# Mutating a minibinder against Leptospirillum shikimate kinase

The target is shikimate kinase from Leptospirillum.

Target sequence: MTDSGDPSPSSSILLVGSRGAGKTTIGHALARTLDLPFYDTDRLVEERLGESIPTFWAREGEEAFRQIEGLVVESLPGLPRAVIATGGGIVLRPENRKNLQSVGRVFYIRLRPETLIPRLQNSWGSRPRLMQEVPLEEEVRQVMLIREPLYLEAAHHVIDADGFGIFQVVQVIQKYLEEKCDG

Starting binder: QEENEEELSEEELREVEELVELMRRRFEREGVSPEELRRKLARFYFYLYEKGYISEPVFRELMRRLSQ

Predicted complex (target, then binder):
């Protein structure tokens, strides 16, 4: 007896979003709830490289890292159904945006700048300073301006997570999965 | 706001100096413009910070030096 063998559009669950959005923590919790394996594309890149991304990037540069990242994205259909957290910059390549959607359902975990910037500063109590001459705030602002449209393009669903705990985000994702399972 | 940069430990200062020197040598050999160098370094340091490879005090000092 042969099942179709093709994974449904909701076979895997992919999480995209800015750095600090909690994709790994949410992804682990979601995978446990659904009894699925968990993968992180940065870890898959490191496994392919045989070394850490910082070591590779320092030696070969960002463009080389993004090429390997693209190869990892291309390999995702070969994995069993899973929850997959993705690197924050994975959406920068157009091919990745298209390929992620073919692997499964893509959820953009979105935080407003006022929530995200303090998390990236590794201090929840600090208010971000949004002045162009402050390198941290400027880098965060540039990343958000460039990537937000790309996350929106890559995602089937947007989860506005400001003020939500991990469990609440997982519940919202589960609700989407239940509503979309018949399609 | 600048209080965090003044509290780097000796180990953190060493990390900063090592990263600055490593990346300086890399990009000087590539001949990139100063503007492009700043952008490339900022993206790398931000990746390191976001992934937890460097602390916030180290990241802030690296970014401060880029603005000089």
């Amino acid at each position: 007896m042969t099942d179709s063998g093709d994974p449904s559009p909701s076979s895997s669950i992919l999480l995209v979003g800015s750095r600090g959005a909690g994709k790994t923590t949410i992804g682990h919790a979601l995978a446990r709830t659904l009894d699925l394996p968990f993968y992180d594309t940065d870890r898959l890149v490191e496994e392919r490289l045989g070394e850490s991304i910082p070591t590779f990037w320092a030696r070969e540069g960002e463009e080389a890292f993004r090429q390997i990242e693209g190869l990892v994205v291309e390999s995702l259909p070969g994995l069993p159904r899973a929850v997959i957290a993705t690197g924050g910059g994975i959406v920068l390549r157009p091919e990745n945006r298209k390929n992620l959607q073919s692997v499964g359902r893509v959820f953009y975990i979105r935080l407003r700048p006022e929530t995200l910037i303090p998390r990236l500063q590794n201090s929840w109590g600090s208010r971000p300073r949004l002045m162009q001459e402050v390198p941290l705030e400027e880098e965060v602002r540039q990343v958000m301006l460039i990537r937000e449209p790309l996350y929106l393009e890559a995602a089937h669903h947007v989860i506005d997570a400001d003020g939500f705990g991990i469990f609440q985000v997982v519940q919202v994702i589960q609700k989407y999965l239940e509503e979309k399972c018949d399609g | 706001q600048e209080e965090n940069e003044e509290e780097l430990s000796e180990e953190e200062l060493r990390e900063v100096e090592e990263l600055v020197e490593l990346m300086r040598r890399r990009f000087e050999r590539e001949g990139v413009s100063p503007e492009e160098l700043r952008r490339k370094l900022a993206r790398f340091y931000f990746y390191l910070y976001e992934k937890g490879y460097i602390s916030e005090p180290v990241f802030r000092e690296l970014m401060r030096r880029l603005s000089q």

All structures and binding effects here are computed predictions, not experimental measurements.

## Trial 1: Y49F

Binder Y49, in helix 2, lies against target L120 and Q121 and hydrogen-bonds to their backbone. What happens without its hydroxyl?

Predicted affinity is higher, and Y49F becomes the reference. F49 nestles among target L120, W124 and L136, nonpolar surroundings that probably suit a plain ring. Binder Y47 also gains contact with target F65, and binder E50 a hydrogen bond to target S18.

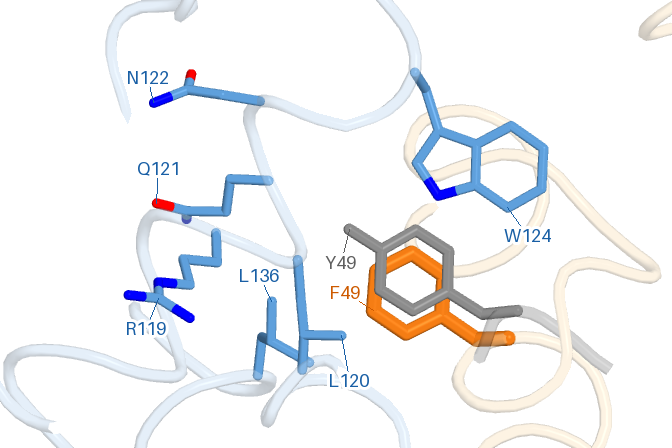
Y49F near target L120, W124 and L136, with the old side chain gray, the new one orange and target residues blue. The close-ups each come from a single predicted structure, whose polar contacts are dashed; the text follows the consensus of the predictions, so the two can differ.

## Trial 2: R26Y, G52Y, Y53D

Binder R26, in helix 1, grazes target R59, E60 and G61. In the loop after helix 2, G52 brushes target W124, while Y53 hydrogen-bonds to target E46 and covers P54. How does replacing all three fare?

The combination is computed to be strongly unfavorable, with no reliable pose. D53 might repel target E46, but no single mutation can be blamed.

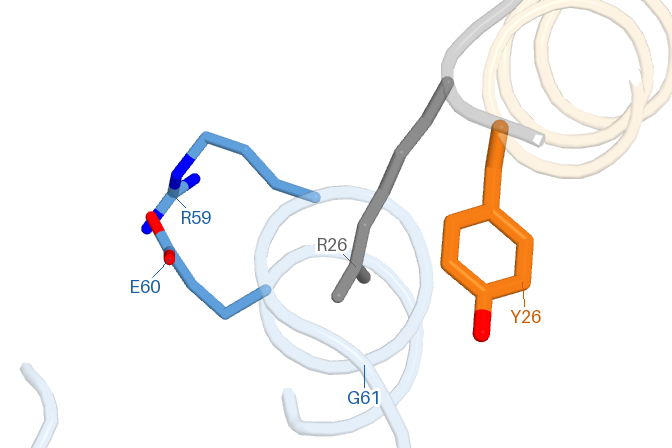
R26Y near target R59, E60 and G61, with the variant laid onto the earlier pose.

## Trial 3: F49Q, P57K, F59W

Binder F49 contacts target L120, W124 and L136. In helix 3, P57 skims target S126 and F59 rests on target L136. What do these three mutations bring?

Predicted affinity is far lower, and the binder's placement is uncertain. Polar glutamine may suit the nonpolar patch poorly, or tryptophan may crowd it.

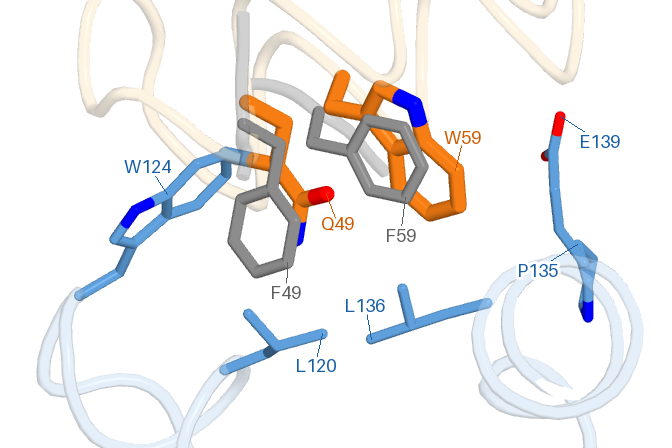
F49Q and F59W near target L120, W124 and L136.

## Trial 4: Y53R

Binder Y53 touches target E46 and P54. How does a positive charge do here?

Y53R is computed to be very unfavorable, and no convincing complex emerges. Arginine could in principle pair with target E46, so the contacts do not explain this result.

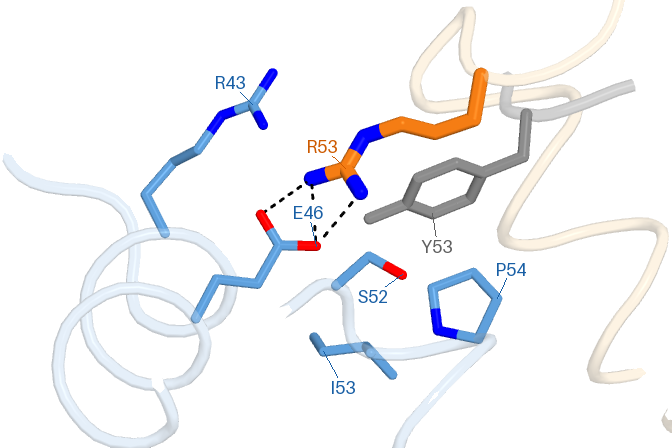
Y53R near target E46 and P54.

## Trial 5: E50D, Y53F, R60H

Binder E50, in helix 2, hydrogen-bonds to target S18 and the R19 backbone and forms a salt bridge with R147. Binder Y53 meets target E46 and P54, and R60, in helix 3, just reaches target Q121. What follows from changing them together?

Predicted affinity is much lower, without a dependable pose. F53 cannot hydrogen-bond to target E46, which may contribute, but its effect is not isolated.

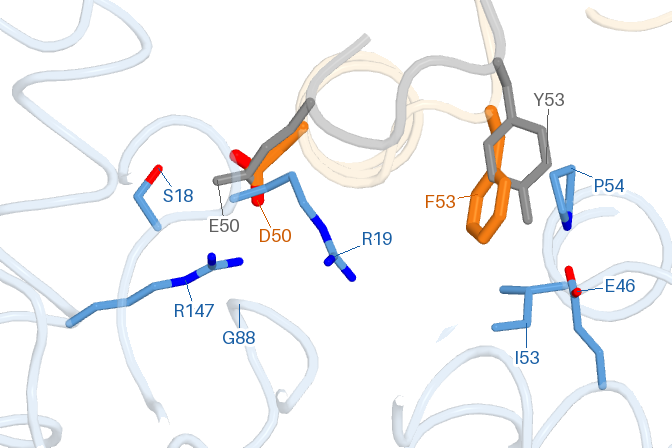
Y53F and E50D near target E46, R19 and R147, with the variant laid onto the earlier pose.

## Trial 6: L19H

Binder L19, in helix 1, sits against target P54 and A58. What does histidine do there?

The mutation is computed to be unfavorable, leaving the pose unresolved. In this reference, a more polar side chain may cover that surface less well.

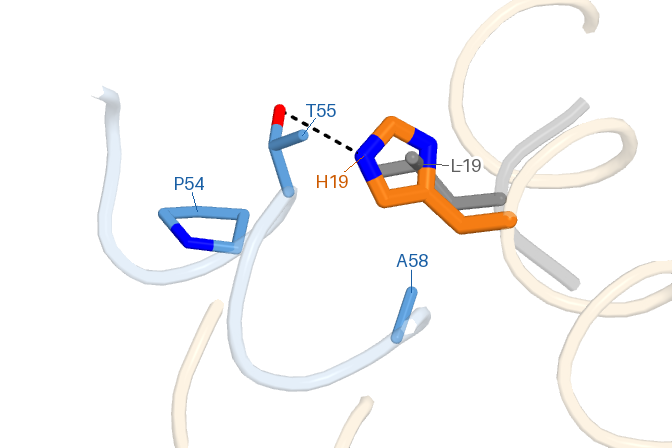
L19H near target P54, T55 and A58.

## Trial 7: F44L

Binder F44, in helix 2, leans on target P54 and W57. How does a smaller nonpolar residue compare?

Predicted affinity is far lower, and no trustworthy pose is found. Leucine probably cannot replace the ring's broad contact with proline and tryptophan.

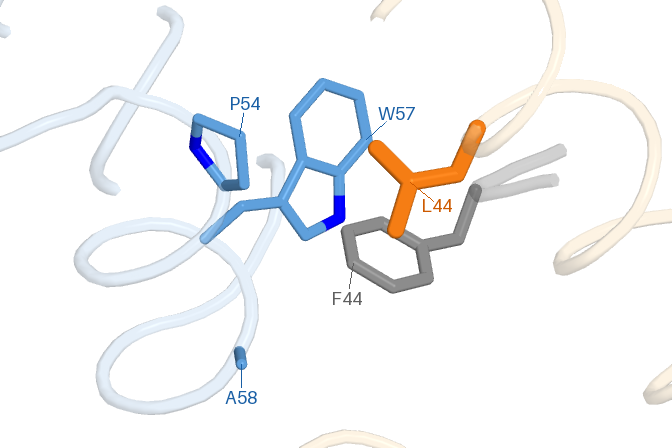
F44L near target P54, W57 and A58.

## Trial 8: L19P

The reference still has L19 against target P54 and A58. What is proline's effect?

It is computed to be strongly unfavorable, with no settled placement. Proline lacks a backbone NH and likely distorts helix 1, besides removing leucine's contacts.

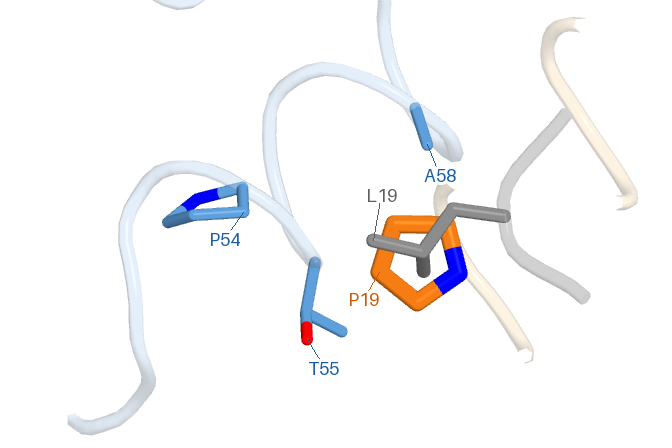
L19P near target P54, T55 and A58.

## Trial 9: F49M, K51D, S55Y

Binder F49 contacts target L120, W124 and L136; K51, in helix 2, forms a salt bridge with target D42; loop residue S55 touches target W124. Which way does this trio move the prediction?

Predicted affinity is lower, and the binder docks differently. M49 now meets target W57, D51 pairs with target R19, and Y55 has no lasting contact. Losing the ring and reversing the charge may both encourage the move.

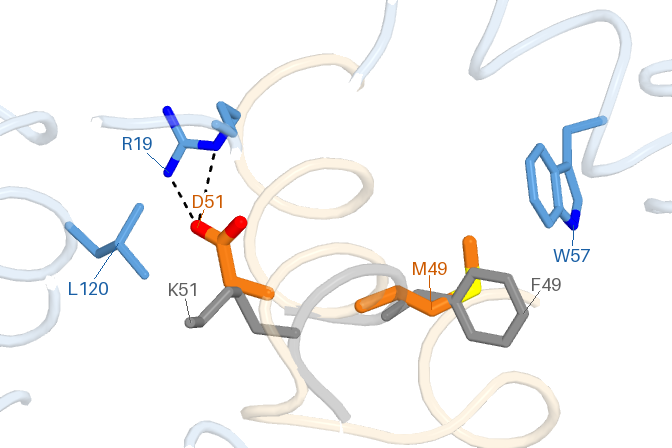
K51D and F49M near target R19, W57 and L120, with the old binder laid onto the new pose.

## Trial 10: L8R, V32T, E50D

Binder L8, in helix 1, and loop residue V32 have no steady target contact, whereas E50 engages target S18, R19 and R147. What results from these three mutations?

The set is computed to be favorable and becomes the reference. The pose shifts, with R8 and T32 still off the interface. D50 keeps target R19 but loses S18 and R147, and binder F46 leaves target E139 and V140. These losses offer no explanation for the gain.

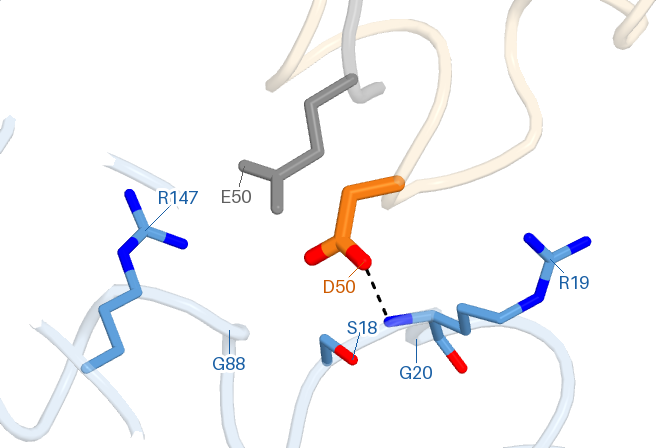
E50D near target S18, R19 and R147.

## Trial 11: E5P

Binder E5, early in helix 1, makes no lasting target contact. What does proline do here?

Predicted affinity is essentially unchanged, so the reference keeps E5. P5 is also off the interface, and proline is probably easier to accommodate near a helix's start than at position 19.

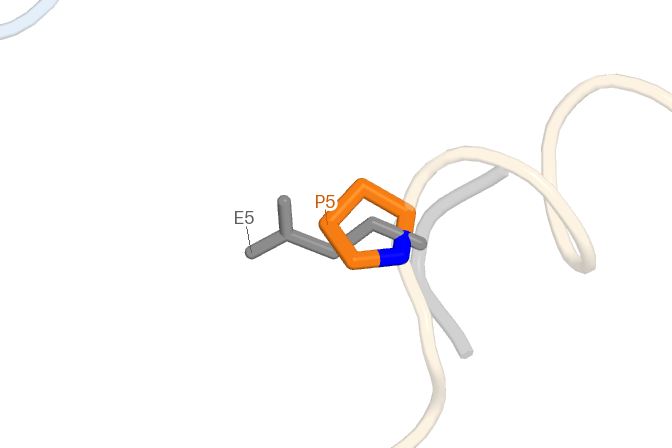
E5P, with the old binder laid onto the new pose and no target residue close enough to draw.

## Trial 12: S9Y, K51S, S55E

Binder S9, in helix 1, and S55 now lack steady target contacts, while K51 pairs with target D42. How does changing all three turn out?

Predicted affinity is much higher, and all three carry forward. Y9 and E55 contact target W124, E55 forms a salt bridge with target R19, and S51 only grazes target D42. Binder F49's backbone hydrogen-bonds to target R19, and D50 pairs with target R147. Together these contacts plausibly outweigh the lost lysine bridge.

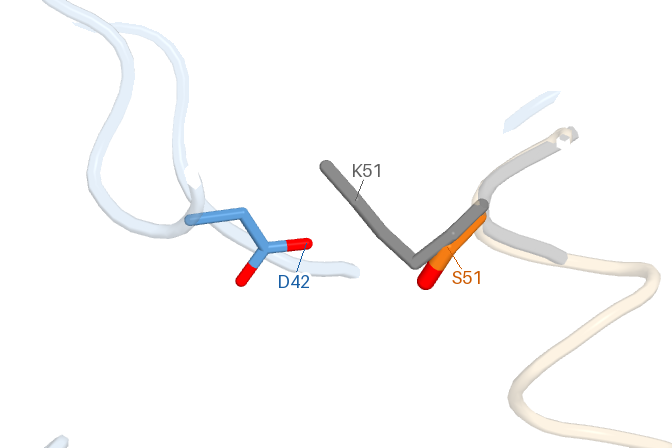
K51S near target D42, with the old binder laid onto the new pose.

## Trial 13: F49W, Y53R

Binder F49 touches target L120, L136 and, through its backbone, R19; Y53 still meets target E46 and P54. What comes of tryptophan and arginine together?

The pair is computed to be favorable and becomes the reference. In a shifted pose, binder W49, F46 and F59 gather on target V140, and R53 forms a salt bridge with target E46 while covering P54. Binder D50 regains target S18, though E55 loses target R19. Given trial 4, arginine's effect apparently depends on W49 or the intervening mutations.

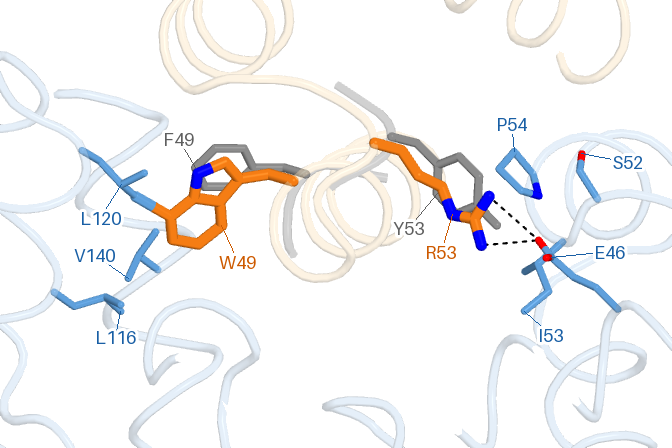
Y53R and F49W near target E46, P54 and V140.

## Trial 14: L19H, L22T, R60Q

In helix 1, binder L19 contacts target P54 and A58, and L22 target A58 and R59. Binder R60 now hydrogen-bonds to target S123, touches L136 and pairs with E137. What is the net effect of these mutations?

Predicted affinity is about the same, and the reference stands. H19 keeps leucine's contacts and adds target T55, T22 retains only target A58, and Q60 only target L136. Effects may cancel, or this reference may tolerate histidine better than that of trial 6.

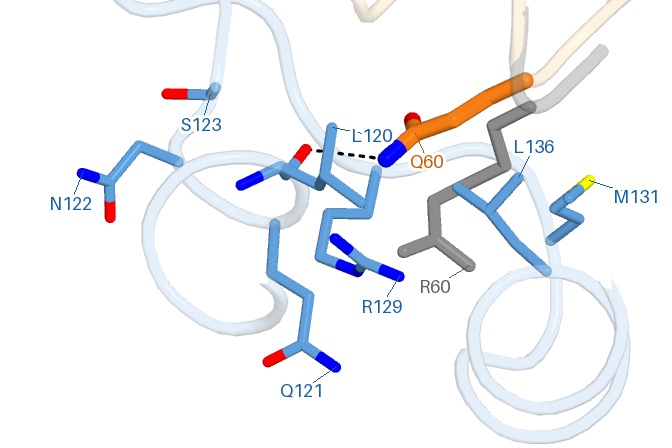
R60Q near target S123 and L136.

## Trial 15: L22W, Y47I, L48E

Binder L22 meets target A58 and R59. In helix 2, Y47 hydrogen-bonds to target D42 and lies against I53, W57 and F65, while L48 touches target P54. How do these replacements fare?

They are computed to be highly unfavorable, yielding no credible pose. Removing the ring and placing a charge against proline are likely costs, though neither is isolated.

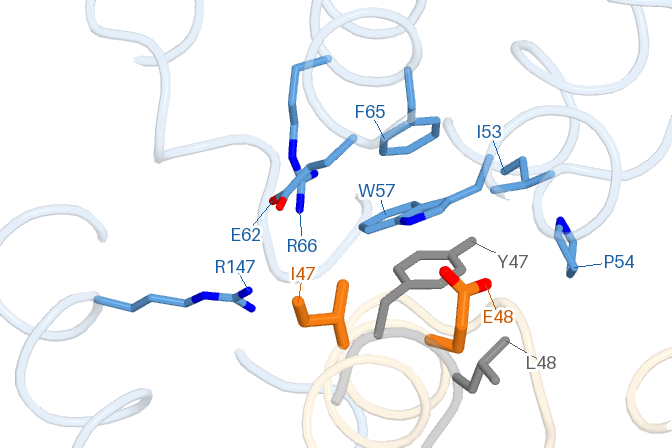
Y47I and L48E near target I53, P54, W57 and F65.

## What this target wants

The best design comes from trial 13, with far higher predicted affinity than the start and a confidently modelled interface. It carries L8R, S9Y, V32T, Y49W, E50D, K51S, Y53R and S55E.

Final binder: QEENEEERYEEELREVEELVELMRRRFEREGTSPEELRRKLARFYFYLWDSGRIEEPVFRELMRRLSQ

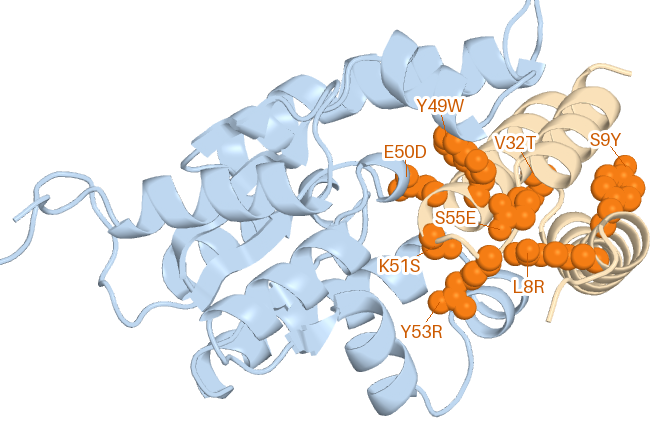
The final complex, target pale blue and binder pale orange, with side chains that differ from the start as orange spheres.

The predictions favor nonpolar cover on two target patches. Around target P54, W57 and A58, that means aromatic binder F44 and Y47, supported by L19, L22, M23 and L48. Around target L136 and V140, it means binder F46, F59 and M63, with phenylalanine or tryptophan at 49.

Complementary charges accompany these patches: an acid at binder position 50 facing target R147, and binder R43, R53 and R60 facing target E62, E46 and E137. R53 is favored only in its later context, and R60 appears replaceable.

The predictions argue against shrinking binder F44 or putting proline at 19 and, less directly, against removing the rings at 47 and 49 or placing acids at 48 and 53.